Client: A phenylalanine sits on a strand of my target, between an arginine and a histidine. The protein is the 2-isopropylmalate synthase LeuA allosteric (dimerisation) domain-containing protein from Gordonia, possibly just one domain of it, and my binder is a nanobody.

Target: MHTSNLTPAFFSRTADLPSGLREEAHALSTEELTERSSPAERGIRLHSWATSPADGDRLACRATIVVDNHDHRVEARATGQLGALTAMLYDVGAGVEIHRFHQRREGDEFITILLCGNDYDEWWAVGSGADGDEASRNALIAGANLLPR

Starting nanobody: QVQLQESGGGLVQAGGSLRLSCTTSGFTFGDNILSWFRQAPGEEREFVGAILWDIKVAEYADSVEGRFTISRDNAKNTFYLQMNSLKTEDTAVYYCARDRTWSLFYDSVENIDVWGQGTQVTVSS

A model of the two together, with the target as the first chain:
């Protein structure tokens, strides 16, 4: 099952999906969705991540992003970590937009699911982590790896 | 002290529009999912929609998608529910809500840690 114009997105349960993609994900197991969320071997990796308070309600975020085996030390200020990471990805030539999101918890693990897009395509990306921020960063990196540059 | 306050409810004819507001205080928006729920008489609270504040991305229940829009005001601690093409089944008390722990099921009331007091929306035929 698939949508006509989108790369297939993979999710553990159809009730947790945006309405437009529920039929596409119906046939996939939780294991299949998890395996497709890995960013390894895709060329973009997040090696480090740190935050500190900034002016007002903003965060100052710092990261090392590896693009095609080249390290990029990047900084951004935003009101949240996803806003900062999208700015950083733009700065290193791997820019993505988040069009839809879902997040859930399975046991002690958080899972973020993002519809990521750029001028060329849209892909559903999945990330997991010990908290929601980690899951969301991993999902966005997965999205950056899934989209053409 | 985290507080949410809804306003803008009222009586409207089917096919009409209303805009609800939720004013927030006592927390930073950037790492929160903010949401709207509704409760019709004799029913449980049900999810309407949510926004991830930092990136201004919103998601909706199937029953309202295409008709309702969530937005925020960058100059205020306020987010909105614009309700268009209202139907009699949209009649309910509407609540804004927050889950600071990044709810796994943003349509689940168990994960909401702060509720507003609610505002009544009545849609007449």
């Amino acid at each position: 099952m698939h949508t006509s114009n989108l790369t297939p997105a993979f999710f553990s349960r159809t009730a947790d999906l945006p309405s437009g993609l529920r039929e596409e994900a119906h046939a996939l197991s939780t294991e299949e969705l998890t395996e497709r969320s890995s960013p390894a071997e895709r060329g973009i990796r997040l090696h480090s991540w740190a935050t500190s308070p900034a002016d007002g309600d903003r965060l100052a975020c710092r990261a090392t992003i590896v693009v095609d085996n080249h390290d990029h030390r990047v900084e951004a200020r935003a009101t949240g970590q996803l806003g900062a990471l999208t700015a950083m990805l733009y700065d290193v030539g791997a820019g993505v937009e988040i069009h839809r999101f879902h997040q859930r918890r399975e046991g002690d693990e958080f899972i973020t699911i993002l519809l990521c897009g750029n001028d060329y395509d849209e892909w559903w990306a999945v990330g997991s982590g010990a908290d929601g921020d980690e899951a969301s960063r991993n999902a966005l990196i997965a999205g950056a790896n899934l989209l053409p540059r | 002290q985290v507080q949410l306050q809804e306003s803008g409810g009222g009586l409207v004819q089917a096919g009409g529009s209303l805009r609800l507001s939720c004013t927030t205080s006592g927390f930073t928006f950037g790492d929160n999912i903010l949401s709207w729920f509704r409760q019709a008489p004799g029913e449980e609270r049900e999810f309407v929609g949510a926004i991830l504040w930092d990136i201004k991305v919103a998601e909706y229940a199937d029953s309202v998608e295409g008709r309702f829009t969530i937005s925020r005001d960058n100059a205020k601690n306020t987010f909105y529910l614009q309700m268009n093409s209202l139907k009699t089944e949209d009649t309910a008390v509407y609540y804004c809500a927050r889950d600071r722990t990044w709810s796994l099921f943003y349509d689940s009331v168990e994960n909401i840690d702060v509720w507003g007091q609610g505002t009544q929306v009545t849609v007449s035929s």

Numbering runs sequentially along each chain. How do they meet?

Consultant: Everything I say about structure and binding comes from a structure prediction model, with no laboratory measurement behind it. Your phenylalanine is Phe101, and the nanobody's Ile33, Leu52, Val57 and Glu59 gather around it. CDR2 also reaches the target's Thr79 to Gly83, where a loop enters a helix, while CDR3 lies by the target's His102 and Gln103. Each variant is compared with the parent, meaning the best design so far.

Client: What does S103T do?

Consultant: Ser103, in CDR3, only grazes the target's Gln103. The mutation is predicted to be neutral, so the parent stays. Threonine finds no lasting contact, and although the binder's Tyr106 now rests against the target's Pro18, that seems to count for little.

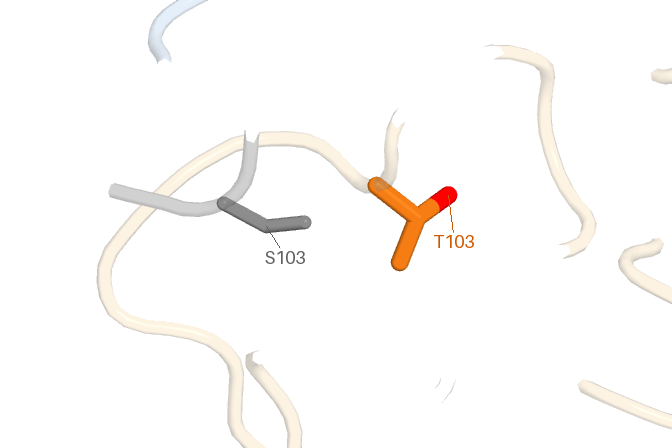
S103T, with the old binder laid onto the new pose and no target residue near enough to draw; close-ups show old side chains in gray, new ones in orange and target residues in blue. Each close-up shows one of several predicted models, with close polar atoms joined by dashes; the text goes by what most predictions agree on, which may be fewer bonds.

Client: And I55V/E59D/L104W?

Consultant: In CDR2, Ile55 sits against the target's Leu82 and Ile98. Glu59 lies along the target's Arg100, Phe101 and His102, with a salt bridge to Arg100 and a hydrogen bond to the Phe101 backbone. Leu104, in CDR3, brushes the target's Gln103. Computed binding goes down, and the nanobody can no longer be placed reliably. Two contacting side chains shrink while a third grows, so no single mutation can be blamed.

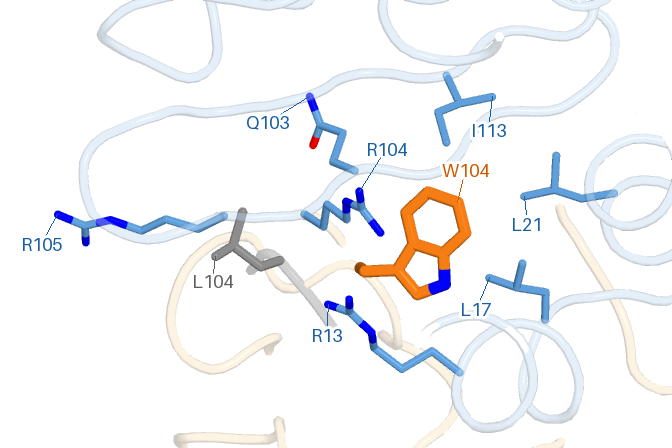
L104W, with target residues including Gln103, Arg104 and Arg105.

Client: What about F105Q?

Consultant: Phe105 of CDR3 has only glancing contact with the target's Asp16, Gln103 and Arg104. Predicted affinity is essentially unchanged. Glutamine settles on no partner, and the binder's Glu59 loses its hydrogen bond to the target's Phe101 backbone. The ring at 105 apparently contributes little.

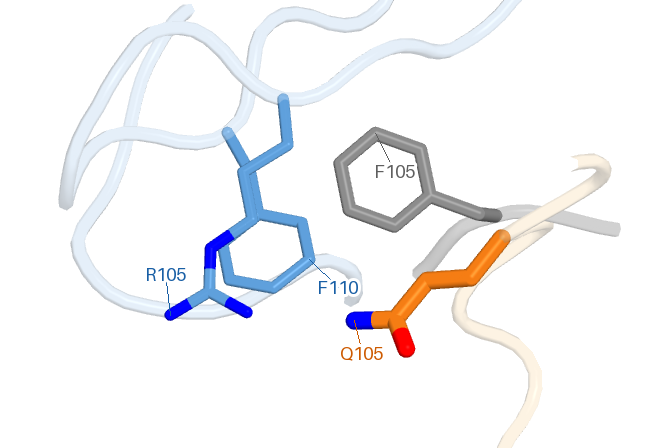
F105Q near the target's Arg105 and Phe110, with the old binder laid onto the new pose.

Client: How does I55F fare?

Consultant: This replaces the CDR2 isoleucine that touches the target's Leu82 and Ile98. It is predicted to be deleterious, and no dependable binding arrangement emerges. Phenylalanine is hydrophobic too, so I suspect shape: a broad, rigid ring may fit poorly between the target's helix and strand.

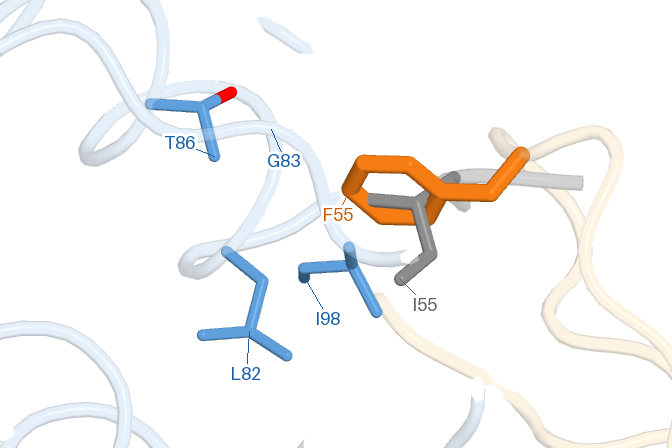
I55F beside the target's Leu82, Gly83, Thr86 and Ile98.

Client: What happens with V57S/E59I/W102Y?

Consultant: Val57 of CDR2 nestles against the target's Ile98, Arg100 and Phe101, and nearby Glu59 makes the salt bridge to Arg100. Trp102 of CDR3 leans on the target's Gln103 and Gly132. The modelled interface deteriorates sharply, leaving the new contacts uncertain. Losing a nonpolar contact and a charge pair along one strand could explain it, though this variant cannot separate the mutations.

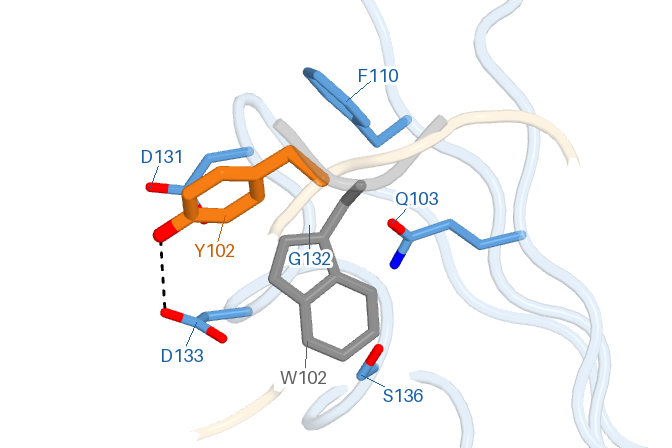
W102Y, with target residues including Gln103, Phe110 and Gly132.

Client: And D54Q/I55L/T101D?

Consultant: Asp54 in CDR2 hydrogen bonds to the target's Thr79 and the backbone of Gly80 and Gly83. Its neighbor Ile55 meets the target's Leu82 and Ile98, and Thr101 in CDR3 skims the target's Phe110. Together, the mutations are predicted to diminish binding greatly. The nanobody's placement becomes doubtful. A short carboxylate suits the exposed backbone at the start of a helix, and glutamine may serve less well, but either other mutation could be responsible.

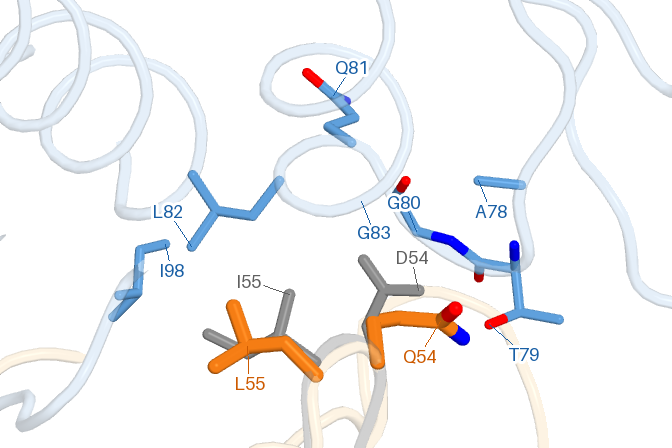
D54Q and I55L laid onto the earlier design's pose, near target residues including Thr79, Gly80, Leu82 and Ile98.

Client: What does E59D do alone?

Consultant: The binder's Glu59 holds both the Arg100 side chain and the Phe101 backbone of the target. Predicted affinity decreases, with no trustworthy pose to inspect. Aspartate keeps the charge but is one methylene shorter, which suggests that reach matters in this parent.

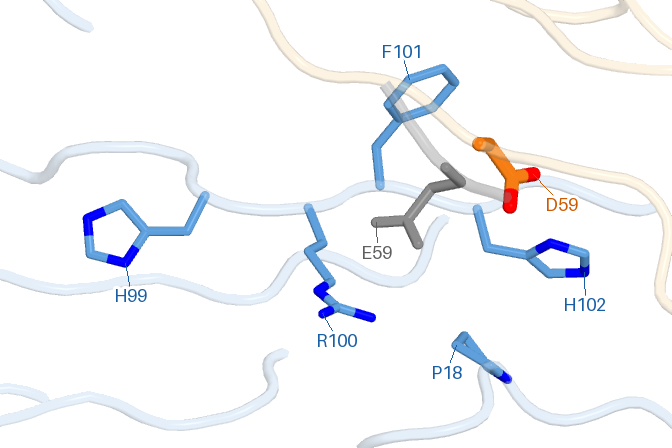
E59D facing target residues including Arg100, Phe101 and His102.

Client: And I55M?

Consultant: Again this is the binder's isoleucine against the target's Leu82 and Ile98. Computed binding goes down steeply, and the complex is too uncertain to describe. Since flexible methionine and bulky phenylalanine both fall short, the patch probably prefers a compact, branched side chain.

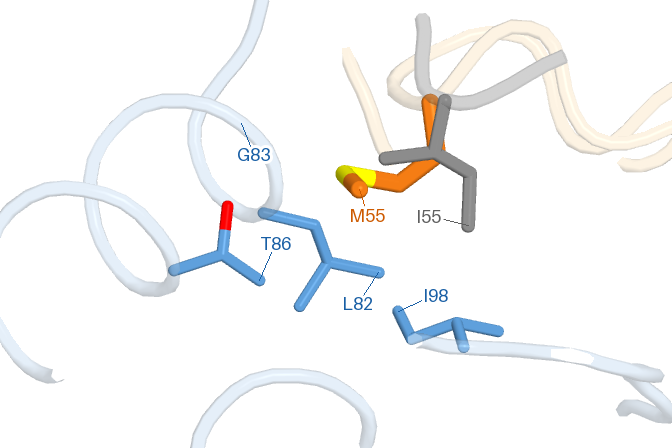
I55M among the target's Leu82, Gly83, Thr86 and Ile98.

Client: How about A58L?

Consultant: Ala58, in CDR2, hardly reaches the target's Phe101. Leucine is predicted to be deleterious and yields no reliable pose. The contacts don't explain this, though a larger side chain might disturb the binder's neighboring Val57 and Glu59.

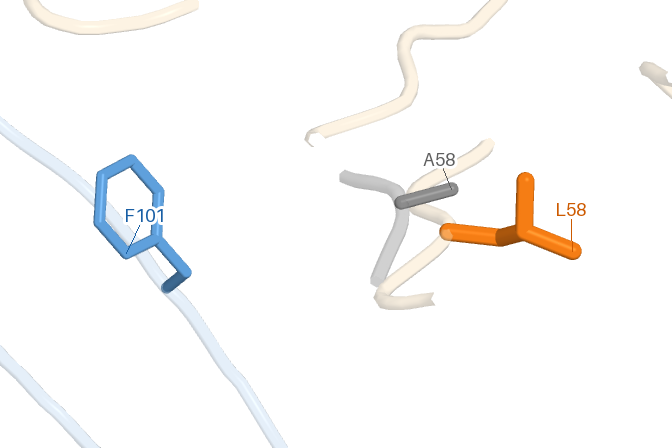
A58L next to the target's Phe101.

Client: What about F105G?

Consultant: That removes the CDR3 ring lying loosely by the target's Asp16, Gln103 and Arg104. Computed binding holds level, so the starting design remains the parent. As with glutamine, position 105 has no stable contact, and the binder's Glu59 lets go of the target's Phe101 backbone. The ring again looks dispensable.

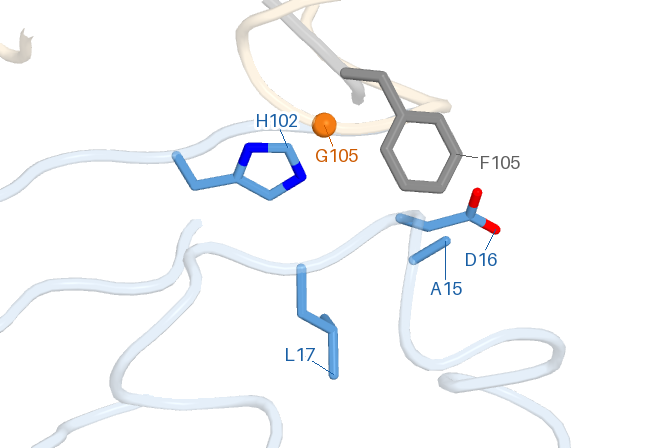
F105G near the target's Ala15, Asp16, Leu17 and His102, with the old binder laid onto the new pose.

Client: And L104H?

Consultant: Leu104 of CDR3 makes only slight contact with the target's Gln103. The mutation is predicted to boost binding, and this variant becomes the parent. Histidine lightly touches the target's Gln103 and Arg104, while Asp31 in CDR1 gains a hydrogen bond to the target's Gln81 backbone. A polar ring may suit these polar neighbors better, but such faint contacts are an incomplete explanation.

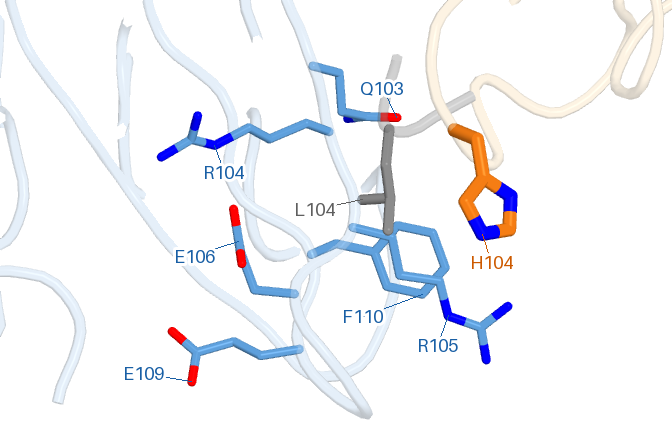
L104H, with target residues including Gln103, Arg104, Arg105 and Phe110.

Client: What does E59D do in this parent?

Consultant: The binder's Glu59 still pairs with the target's Arg100 and bonds to its Phe101 backbone. Predicted affinity decreases drastically, and no convincing placement remains. This parent also seems to depend on the longer acid, and it keeps glutamate.

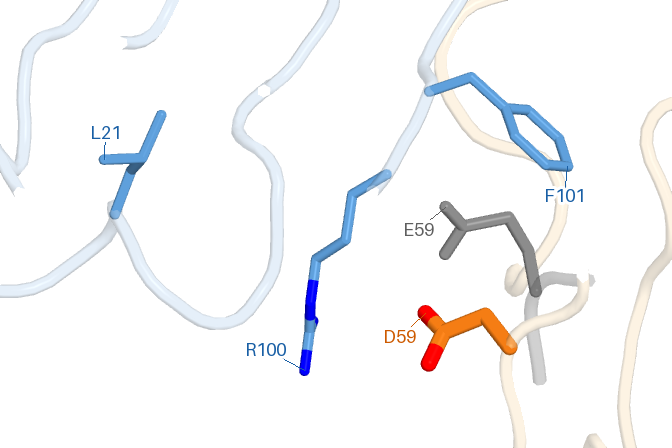
E59D near the target's Leu21, Arg100 and Phe101.

Client: And W102Y by itself?

Consultant: Here Trp102 of CDR3 rests on the target's Gln103. The mutation is predicted to be neutral and is not carried forward. Tyrosine touches the target's Gln103 and Gly132 and bonds to Gln103 through its own backbone, while a backbone hydrogen bond between the binder's Gly30 and the target's Thr79 disappears. Tryptophan itself seems unnecessary.

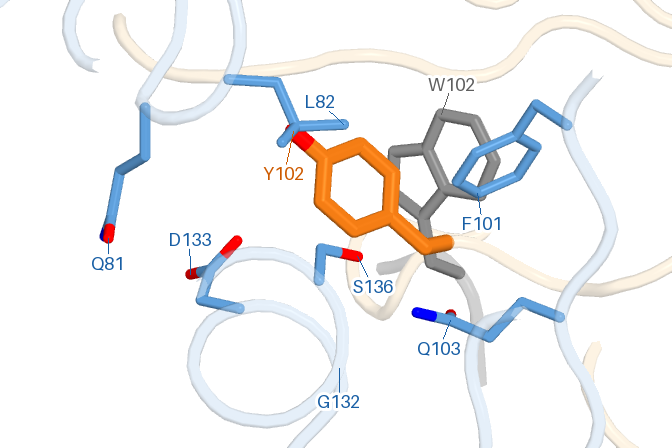
W102Y, with target residues including Phe101, Gln103 and Gly132.

Client: What happens with D99L/W102D/F105D?

Consultant: All are in CDR3. Asp99 has no consistent target contact, Trp102 lies on the target's Gln103, and Phe105, in this parent, on the target's His102. The modelled interface improves greatly, making this the new parent.

Leu99 just grazes the target's Gln103. The backbone of Asp102 hydrogen bonds to the target's Arg105, while Asp105 presses against the target's Arg104 and bonds to the Arg105 backbone. The binder's His104 gains hydrogen bonds to the target's Gln103 and contact with Phe110. Small acidic residues plausibly let the loop settle along this arginine-bearing strand, but the credit belongs to the set.

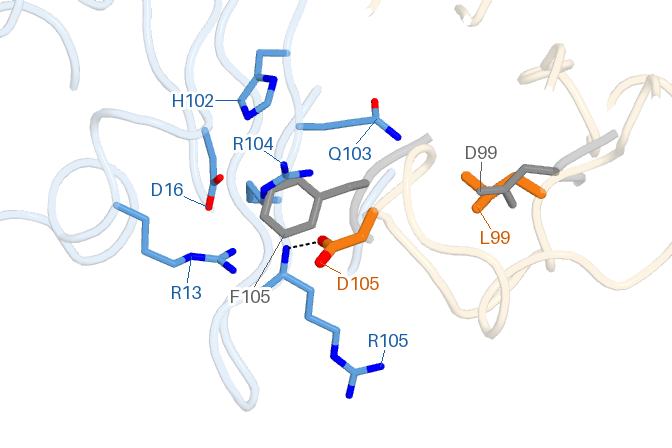
F105D and D99L, with target residues including His102, Gln103, Arg104 and Arg105.

Client: How does D54S fare?

Consultant: Asp54 of CDR2 lies against the target's Thr79 and Gly80 and bonds to the backbone of Gly80 and Gly83. Predicted affinity stays about the same, and the parent is retained. Serine keeps only the Gly80 contact, while the binder's Asp31 gains a hydrogen bond to the target's Leu82 backbone, which may offset the lost bonds.

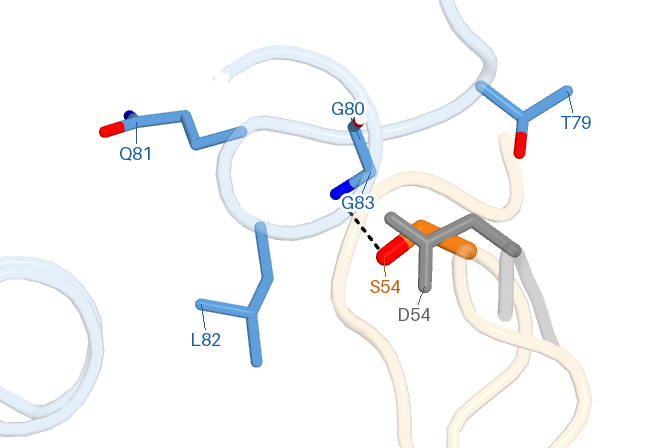
D54S beside the target's Thr79 through Gly83.

Client: And E59D in the present parent?

Consultant: The binder's Glu59 lies on the target's Arg100 and Phe101, with its salt bridge and backbone bond intact. This time the mutation is predicted to be neutral, and the parent stays. Aspartate gives up the salt bridge but touches the target's Phe101 and hydrogen bonds to His102. The binder's Asp102 loses its bond to the target's Arg105. I infer that the remodelled CDR3 holds well enough to make reach at 59 less critical.

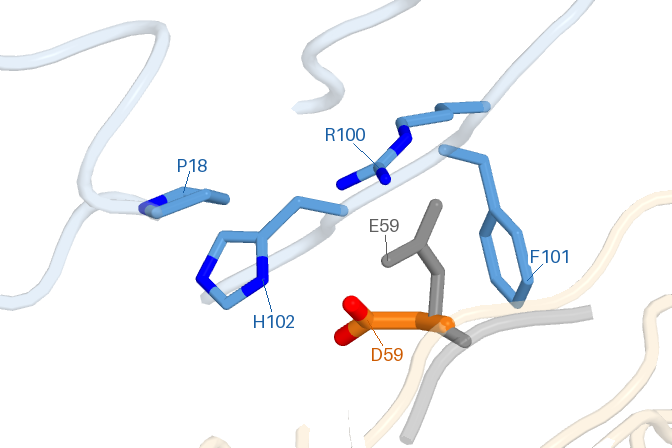
E59D with the target's Pro18, Arg100, Phe101 and His102.

Client: What about F29S?

Consultant: Phe29, in CDR1, leans against the target's loop residue Asp57. Computed binding goes up, and the mutation is kept. Serine touches the target's Leu59, and the nanobody's framework Arg72 forms a salt bridge with that Asp57. Removing the ring probably gives the carboxylate access to a more suitable, charged partner.

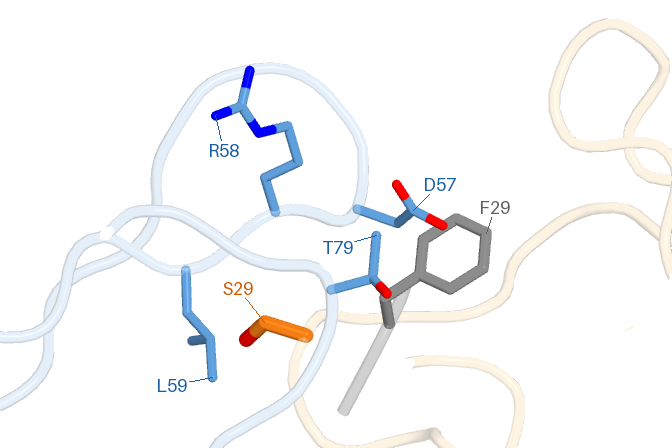
F29S near the target's Asp57, Arg58, Leu59 and Thr79.

Client: Which design ranks highest overall?

Consultant: The one carrying F29S/D99L/W102D/L104H/F105D. Its predicted binding is far better than the start's, and its interface is modelled with confidence.

Final nanobody: QVQLQESGGGLVQAGGSLRLSCTTSGFTSGDNILSWFRQAPGEEREFVGAILWDIKVAEYADSVEGRFTISRDNAKNTFYLQMNSLKTEDTAVYYCARLRTDSHDYDSVENIDVWGQGTQVTVSS

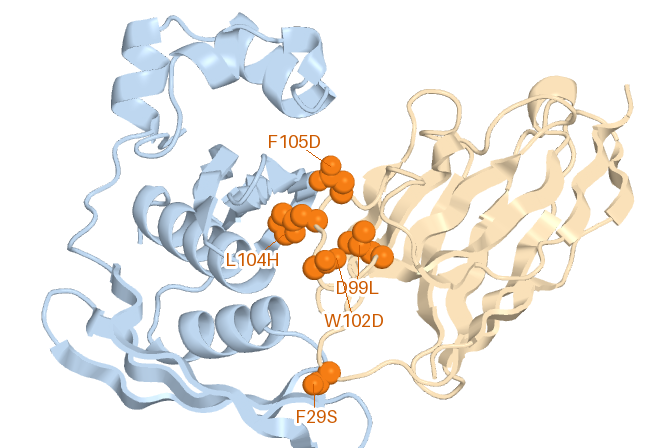
The whole final complex, with the target pale blue, the binder pale orange and side chains that differ from the start as orange spheres.

Client: So what does this target want from a binder?

Consultant: The predictions favor a nonpolar CDR2 core, with Leu52, Ile55 and Val57 covering the target's Leu82, Ile98 and Phe101. Beside it, the binder's Glu59 reaches the target's Arg100, and a small polar residue at 54, aspartate or serine, meets the start of the helix.

In CDR3, they favor polar and acidic residues along the target's Gln103 to Arg105. In the final design, the binder's His104 hydrogen bonds to the target's Gln103, Thr112 and Ile111 backbone and lies against Phe110. The binder's Asp102 and Asp105, introduced together with Leu99, bond to the target's Arg105. Its Tyr106 covers the target's Phe101 and Gln103, and its Asp107 pairs with the target's Arg104. In CDR1, serine is preferred to phenylalanine at 29, with framework Arg72 meeting the target's Asp57.

The predictions argue against phenylalanine or methionine at binder position 55 and leucine at 58. They also disfavor shortening Glu59, which is tolerated only once CDR3 is more fully engaged.